Target, protein POLLENLESS 3-LIKE 2-like isoform X1 from Macadamia integrifolia: MTHKVPVGDTPYVKAKNVQLMDKDPERAIPLFWAAINAGDRVDSALKDVAIVMKQQNRAEEAIEAIKSLRSRCSDQAQESLDNILLDLYKVPLFSFLF

Starting antibody Fv: VH: QVQLQQSGADLVRPGASVKLSCTASGFTLSGFSMHWVKQRPEQGLEWIGRINPGKGNTKYAPKFQDKATLTADTSSNTAYLQLSSLTSEDTAVYYCGRGFFLSSWGQGTTLTVSS VL: DIVMTQSQKLMSTSVGDRVSITCKASQIVDNVLAWYQQKPGQSPKPLIYLANNRHTGVPDRFTGSGSGTDFTLTINNVQSDDLADYFCLQLLYSPRTFGAGTKLELK

In silico complex, binder last:
């Protein structure tokens, strides 16, 4: 079985390809964090890493990582982080529906 | 305070098996990944593998695939490393670590395999 | 497996100096790299994650830099308490792999 190289080779595109094409959430997680650290589609990468980690029953680990990144972000990005933190603390109904 | 308390030093004979423990306090094991690392003076630090105790899934370094078994008991908040068919190459200090970035480490367990 | 090379096994320094410890990956690891400090008889202590982010409680004289394959841990104004072994760890690919370490000692 042949895997295609992601278009653009940016950290976020790499993460999505590993998540969706390779179906390898373990490797996708660090790539989403690399995307966040590089400023590459930060809002999307934050949502995706939180979703993937919650699916691995690592929601508290995701919360810890997101909290540590918060102080390093702009005010706009902090609002996105706070919304993602709220979703991680909530009942997982939404994670099952999408 | 997040702490990882590991089982005490062990002396075992070649061919035996051993089960090392790592008990968490200050957090719930089932919400984090747990990792194991082997350290020998001349070979340095080697990642053994990871368990996600909340889901039970594991990942191993290929070198340890047939040597190590990672388990966890969420009711006792404890992760375990079982090592089988012990040889002198298994003599090392073994650490547990919490989370993707290994942000918290246990104090280490010294295992000595001696004939 | 990705090989992490710390070319300097031993570095001698003096209190107050600036020291740079290097780590080179055998392939691109996209900043997913951490640094750890280990003193004799102790477990490793986290210093840096994602190449340039300090863990809580790490003094700001420790800085991480680099990307791709080439990474550096810089210690400004070295203190006697900084004498230890330093390891890099790539966290992008399984298996995760450590550098062999760099020992920092006083002249």
């Amino acid at each position: 079985m042949t895997h295609k190289v992601p278009v653009g080779d940016t950290p976020y595109v790499k993460a999505k390809n590993v998540q969706l094409m390779d179906k390898d959430p373990e490797r996708a997680i660090p790539l989403f964090w690399a995307a966040i650290n590089a400023g590459d589609r930060v809002d999307s990468a934050l949502k995706d890493v939180a979703i993937v980690m919650k699916q691995q029953n690592r929601a508290e680990e995701a919360i810890e990582a997101i909290k540590s990144l918060r102080s390093r972000c702009s005010d706009q990005a902090q609002e996105s982080l706070d919304n993602i933190l709220l979703d991680l603390y909530k009942v997982p109904l939404f994670s099952f529906l999408f | 305070q997040v702490q990882l308390q590991q089982s005490g030093a062990d002396l075992v004979r070649p061919g035996a098996s051993v089960k090392l423990s790592c008990t968490a306090s200050g957090f719930t094991l089932s919400g984090f990944s747990m990792h194991w690392v082997k350290q020998r003076p001349e070979q340095g630090l080697e990642w053994i593998g990871r368990i996600n105790p909340g889901k039970g899934n594991t990942k191993y370094a290929p070198k340890f695939q047939d040597k190590a078994t990672l388990t966890a008991d969420t009711s006792s908040n404890t992760a375990y490393l079982q090592l089988s068919s012990l040889t002198s190459e298994d003599t090392a200090v073994y650490y547990c670590g919490r989370g993707f970035f290994l942000s918290s480490w246990g104090q280490g367990t010294t295992l000595t395999v001696s004939s | 497996d990705i090989v992490m090379t710390q070319s300097q096994k031993l570095m001698s320094t003096s209190v107050g100096d600036r020291v740079s410890i290097t780590c080179k990956a055998s392939q691109i690891v996209d900043n997913v790299l951490a640094w750890y400090q280990q003193k004799p008889g102790q477990s490793p202590k986290p210093l840096i994650y994602l190449a340039n982010n300090r863990h809580t409680g790490v003094p700001d004289r420790f800085t991480g830099s680099g990307s791709g394959t080439d990474f550096t841990l810089t210690i400004n104004n070295v203190q006697s308490d900084d004498l230890a072994d330093y390891f890099c760890l790539q966290l992008l690919y399984s298996p995760r792999t450590f550098g062999a370490g760099t020992k920092l000692e006083l002249k």

All structures and binding effects described here are computed predictions, not measurements.

## Design 1

The starting Fv, numbered sequentially along each chain, is the first template. Light-chain CDR-L3 receives L to M at position 91 and L to W at position 92. L91 only grazes target P30, while L92 rests against target P30 and L31.

In our computational screen, the pair is predicted to weaken binding greatly. M91 remains peripheral. W92 keeps the leucine's contacts, reaches target A34 and adds a backbone hydrogen bond to target R27, so the contacts do not explain the loss.

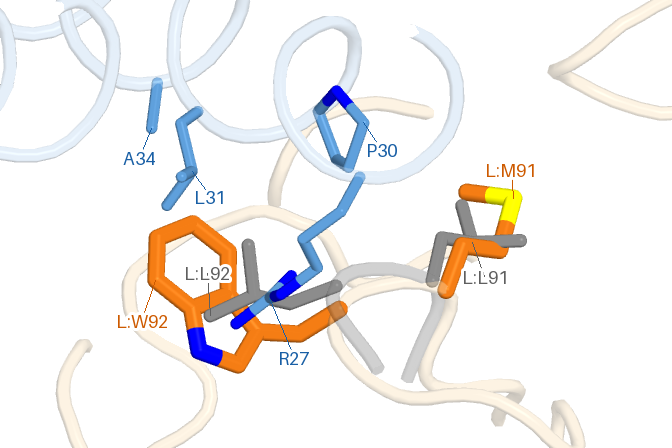
Light-chain L to W at position 92 and L to M at position 91 near target R27, P30, L31 and A34, with old side chains gray, new ones orange and target residues blue. Here and below, any dashes link polar atoms that lie close in one sampled model; the text goes by what most predictions agree on, which may be fewer bonds.

## Design 2

The light chain receives V to A at position 32 (CDR-L1) and Y to T at position 49 (framework). V32 lies against target P30 and A34, and Y49 hydrogen-bonds to target S68.

These substitutions render the Fv a less potent binder in the model. Neither new residue holds a stable contact, probably because both are too short. Hydrogen bonds gained from heavy-chain S103 to target E64 and from light-chain N52 to target N37 do not compensate.

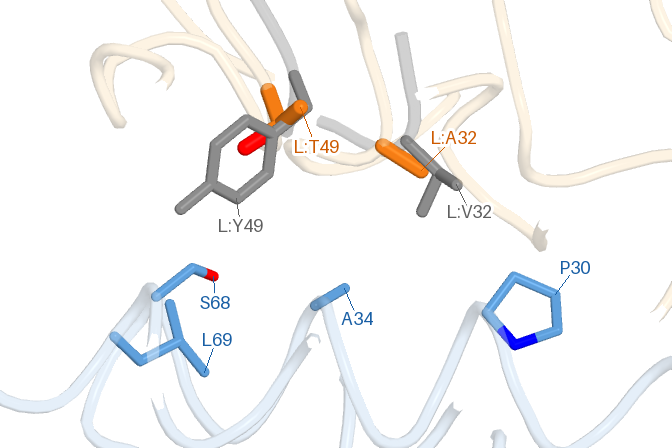
Light-chain V to A at position 32 and Y to T at position 49, with target P30, A34, S68 and L69.

## Design 3

Heavy-chain S to W at position 33 (CDR-H1) accompanies light-chain D to Q at position 30 (CDR-L1). S33 contacts target R58 and hydrogen-bonds to target E61 through side chain and backbone. D30 forms a salt bridge with target K14.

If tested, this design is expected to come out far behind the template. W33 spreads across target E26 and R58 but cannot replace the serine's side-chain bond. Neutral Q30 gives up the salt bridge, and heavy-chain N57 loses its hydrogen bond to target Q56. The bulky indole may suit this charged patch poorly, though its effect is not isolated.

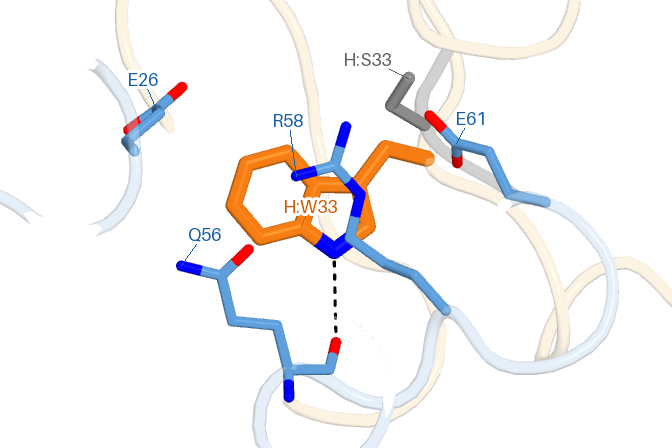
Heavy-chain S to W at position 33, with target E26, Q56, R58 and E61.

## Design 4

The heavy chain receives F to L at position 32 (CDR-H1) and F to V at position 100 (CDR-H3). F32 lies along target E60 and E61. F100 covers target P30 and W33, and its backbone hydrogen-bonds to target E61.

Relative to the template, this variant sharply reduces predicted binding. No reliable complex emerges, so new contacts cannot be assigned. Smaller aliphatic side chains plausibly fail to cover the helical surfaces that the flat rings occupy.

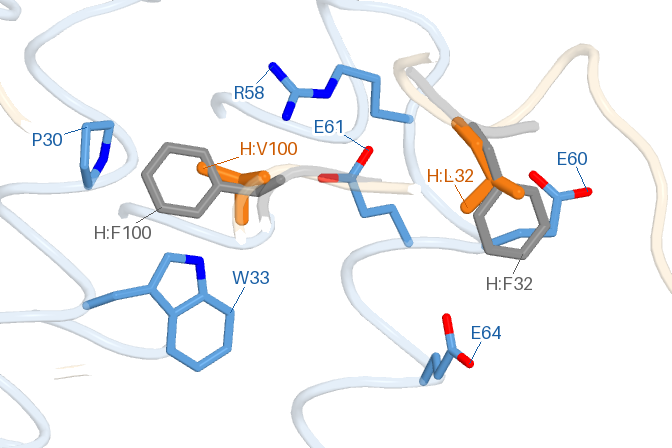
Heavy-chain F to L at position 32 and F to V at position 100, with target P30, W33, R58, E60, E61 and E64.

## Design 5

The light chain receives D to Q at position 30 and L to R at position 92. D30 pairs with target K14, and L92 sits on target P30 and L31.

The predicted effect on binding is strongly unfavorable, and the Fv cannot be placed with confidence. One possible cause is that arginine brings charge onto a nonpolar patch just as the salt bridge is removed.

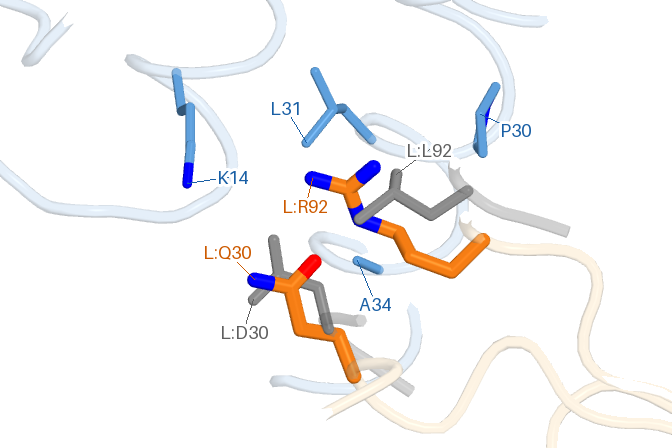
Light-chain L to R at position 92 and D to Q at position 30, with target K14, P30, L31 and A34.

## Design 6

The heavy chain receives G to N at position 31 (CDR-H1) and N to S at position 52 (CDR-H2). G31 shares a backbone-to-backbone hydrogen bond with target E61, and N52 leans on R58 in a target loop.

Against the target, this variant is predicted to perform far worse than the template. Its binding mode is unresolved. Serine may be too short to support the target loop, but a contribution from position 31 cannot be excluded.

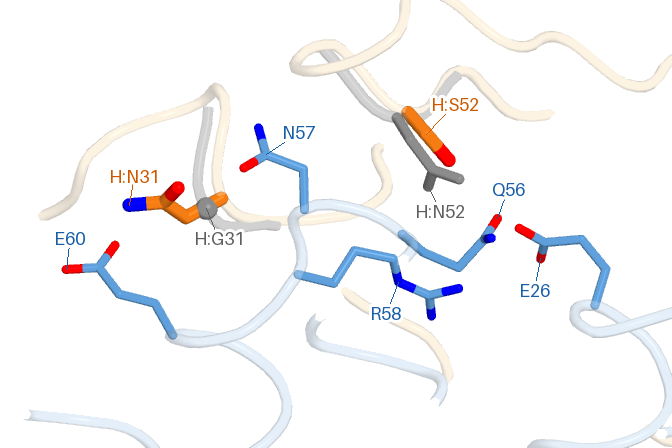
Heavy-chain G to N at position 31 and N to S at position 52, with target E26, Q56, N57, R58 and E60.

## Design 7

The light chain receives Y to M at position 49 and L to Y at position 92. Y49 hydrogen-bonds to target S68, and L92 contacts target P30 and L31.

The screen predicts that this pair strengthens binding, and it becomes the template. M49 replaces the hydrogen bond with packing against target S68. Y92 retains the leucine's contacts, reaches target A34 and makes a backbone hydrogen bond to target R27. Nearby, light-chain D30 leaves target K14 for A34 and N37, while light-chain V32 releases target P30 and light-chain L50 loses its backbone bond to N37. Heavy-chain S103 gains a hydrogen bond to target E64.

Methionine may offer reach that threonine lacks. Tryptophan at position 92 makes the same contacts as tyrosine, so these alone cannot account for the gain, and neither substitution can be credited separately.

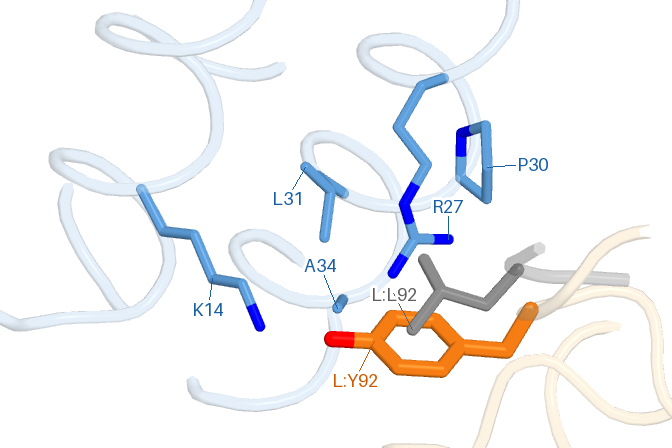
Light-chain L to Y at position 92, with target K14, R27, P30, L31 and A34.

## Design 8

Heavy-chain F to L at position 32 is combined with light-chain V to A at position 32. The phenylalanine rests on target E60 and E61, and the valine now contacts target W33 and A34.

The combination renders the Fv much less potent in predicted binding, with no dependable docked structure. Each substitution also appears in an earlier weakened design, suggesting that these sites need their side-chain volume, although neither is tested alone.

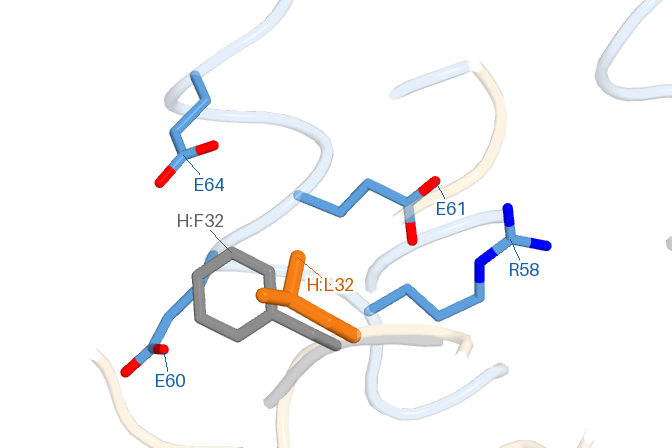
Heavy-chain F to L at position 32, with target R58, E60, E61 and E64.

## Design 9

Heavy-chain K to N at position 55 (CDR-H2) accompanies light-chain N to I at position 31 (CDR-L1). K55 hydrogen-bonds to the backbone of target Q55 and lies along Q56 and N57. Light-chain N31 contacts target N37 and makes a backbone hydrogen bond to it.

If tested, this design should fall far behind the template, according to the model. The shorter N55 only brushes target Q56 and N57. I31 contacts target A34 and N37 without the hydrogen bond, and light-chain D30 also loses its bond to N37. Weakened polar anchoring on both chains is a likely cause.

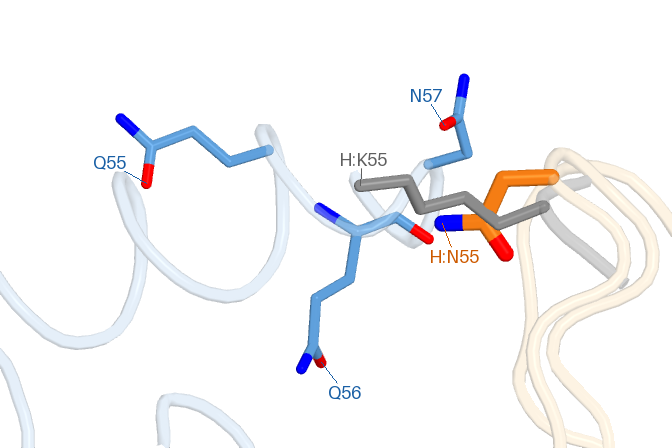
Heavy-chain K to N at position 55, with target Q55, Q56 and N57.

## Design 10

Heavy-chain G to F at position 31 is paired with light-chain D to Q at position 30. G31 bonds to the backbone of target E61, while D30 contacts target A34 and makes a backbone hydrogen bond to N37.

This variant does essentially nothing to predicted binding, and the template stays. F31 keeps the backbone bond and adds packing against target E60, Q30 reproduces the aspartate's contacts, and light-chain Y93 loses touch with target R27. With the K14 salt bridge already absent, the charge at light-chain position 30 appears dispensable.

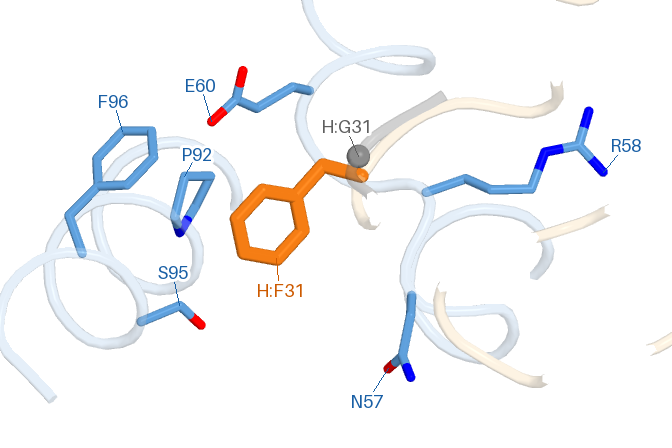
Heavy-chain G to F at position 31, with target N57, R58, E60, P92, S95 and F96.

## Design 11

The heavy chain receives G to F at position 31 and S to D at position 33. G31 bonds to the backbone of target E61. S33 contacts target R58 and hydrogen-bonds to E61.

The computed effect on binding is favorable, and this design becomes the template. F31 now settles against target N57, E60, V91, P92 and S95. D33 forms a salt bridge with target R58, at the price of the serine's side-chain bond and a like charge near E61. Both positions keep their backbone bonds. Heavy-chain S30 takes over from heavy-chain G54 in bonding to target N57, and heavy-chain N52 bonds to the backbone of target Q56.

Because the phenylalanine brings no net gain in design 10, the aspartate may supply the benefit or help seat the ring. It is not tested alone.

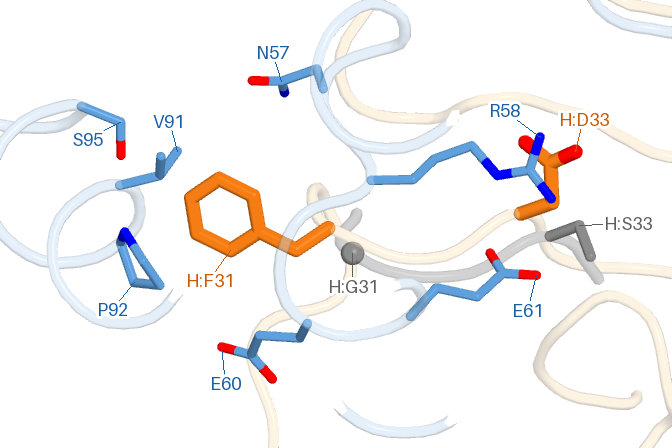
Heavy-chain G to F at position 31 and S to D at position 33, with target N57, R58, E60, E61, V91, P92 and S95.

## Design 12

The heavy chain receives F to L at position 31 and D to E at position 33. F31 spans target N57, E60, V91, P92 and S95, and D33 pairs with target R58.

This variant performs worse than the template in predicted binding. L31 keeps the backbone bond but packs only against target E60. E33 preserves the salt bridge, yet its longer side chain puts negative charge near target E26 as well as E61. Reduced packing and added repulsion could both contribute.

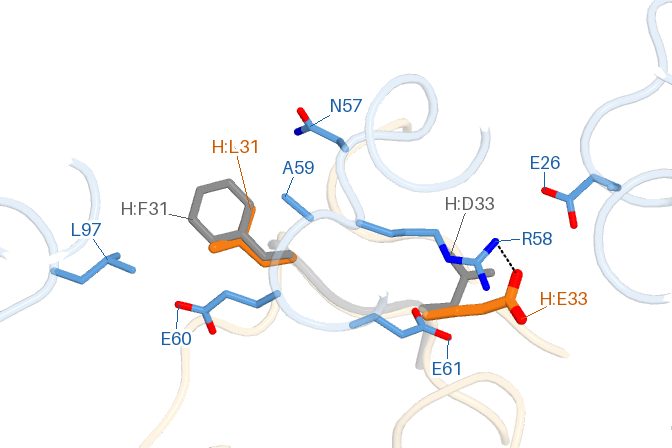
Heavy-chain F to L at position 31 and D to E at position 33, with target E26, N57, R58, A59, E60, E61 and L97.

## Design 13

Heavy-chain S to N at position 30 (CDR-H1) accompanies light-chain L to I at position 91. S30 makes a backbone hydrogen bond to target N57, and L91 is in marginal contact with target P30.

Our screen predicts weaker binding for this pair. Both new residues keep the old contacts, which offers no direct explanation. Light-chain D30 loses its bond to target N37 and light-chain M49 its contact with target L69, hinting at an indirect shift.

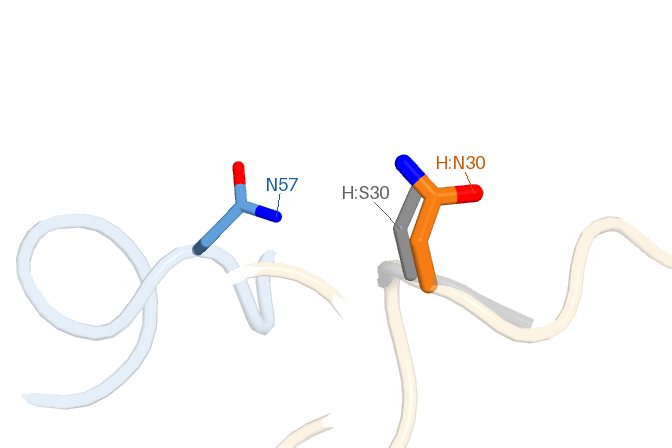
Heavy-chain S to N at position 30, with target N57.

## Design 14

Heavy-chain F to N at position 27 (CDR-H1) accompanies light-chain Y to R at position 93 (CDR-L3). F27 only skims target E60, and Y93 lies against target R27.

The substitutions render the Fv less potent at binding in the model. N27 stays peripheral, while R93 keeps the contact but sets positive charges side by side. Heavy-chain F100 releases target I29 and W33, and heavy-chain S103 loses target E64. Repulsion and a loosened CDR-H3 may outweigh a new salt bridge from heavy-chain K59 to target E26.

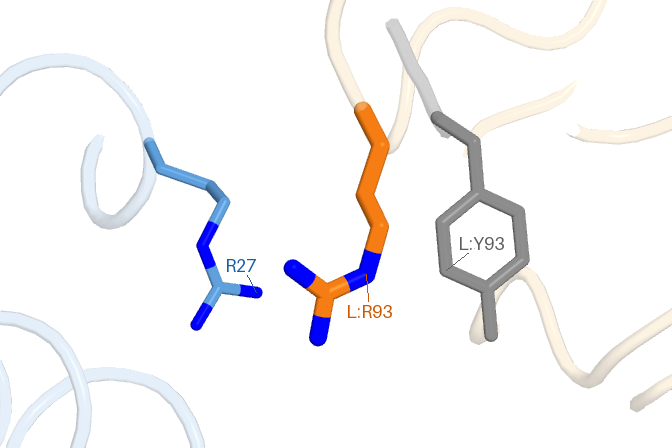
Light-chain Y to R at position 93, with target R27.

## Design 15

Heavy-chain N to Q at position 52 is paired with light-chain N to Y at position 31. The heavy-chain asparagine hydrogen-bonds to the backbone of target Q56, and the light-chain asparagine contacts and bonds to target N37.

If tested, this design is predicted to come out far behind the template. No trustworthy complex is obtained. Both sites may need asparagine's compact amide, since every design replacing either one fares poorly, though always alongside another substitution.

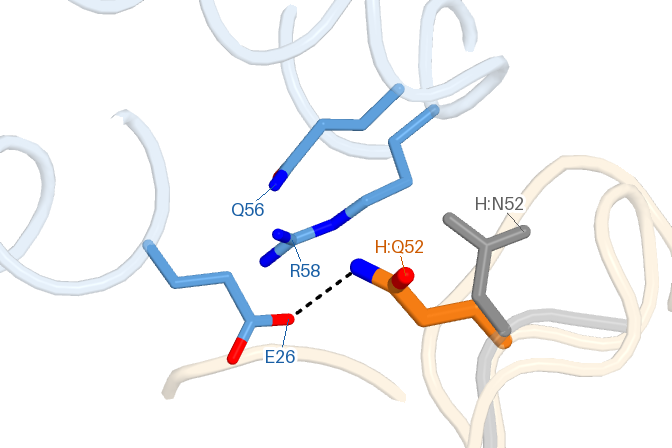
Heavy-chain N to Q at position 52, with target E26, Q56 and R58.

## Final design and target preferences

Design 11 is the best overall, with a confidently modelled interface and much stronger predicted binding than the starting Fv. It carries heavy-chain G to F at position 31 and S to D at position 33, and light-chain Y to M at position 49 and L to Y at position 92.

Final sequence: VH: QVQLQQSGADLVRPGASVKLSCTASGFTLSFFDMHWVKQRPEQGLEWIGRINPGKGNTKYAPKFQDKATLTADTSSNTAYLQLSSLTSEDTAVYYCGRGFFLSSWGQGTTLTVSS VL: DIVMTQSQKLMSTSVGDRVSITCKASQIVDNVLAWYQQKPGQSPKPLIMLANNRHTGVPDRFTGSGSGTDFTLTINNVQSDDLADYFCLQLYYSPRTFGAGTKLELK

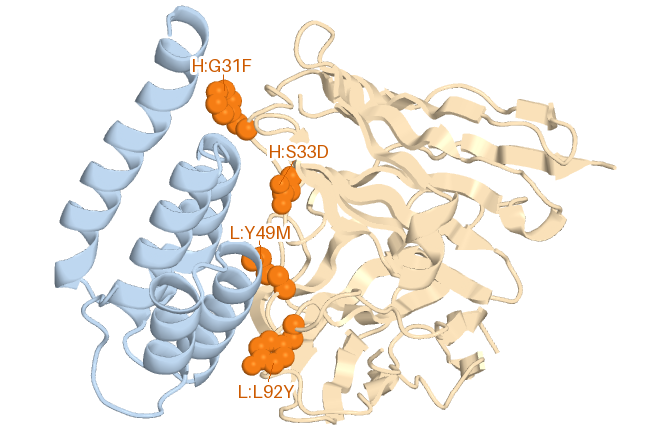
The final complex, with the target pale blue, the Fv pale orange and side chains that differ from the start as orange spheres.

On the heavy chain, the predictions favor phenylalanine at position 31 against target V91 and P92, at position 32 along E60 and E61, and at positions 100 and 101 over W33. Position 33 suits a short acidic side chain facing target R58. N52 and K55 hold the backbone of target Q56 and Q55, while R50 and R98 pair with target E26 and E64.

On the light chain, they favor methionine at position 49 against target S68 and L69, tyrosine at position 92 over P30 and L31, and tyrosine at position 93 against R27. N31, V32 and L50 cover the target helix bearing W33, A34 and N37. The salt bridge to target K14 appears unnecessary.

With the caveat that every substitution is assessed in a pair, the predictions argue against shrinking the packing residues, replacing either asparagine anchor or altering light-chain L91. They also disfavor tryptophan or glutamate at heavy-chain position 33, tryptophan at light-chain position 92, and arginine at light-chain position 92 or 93.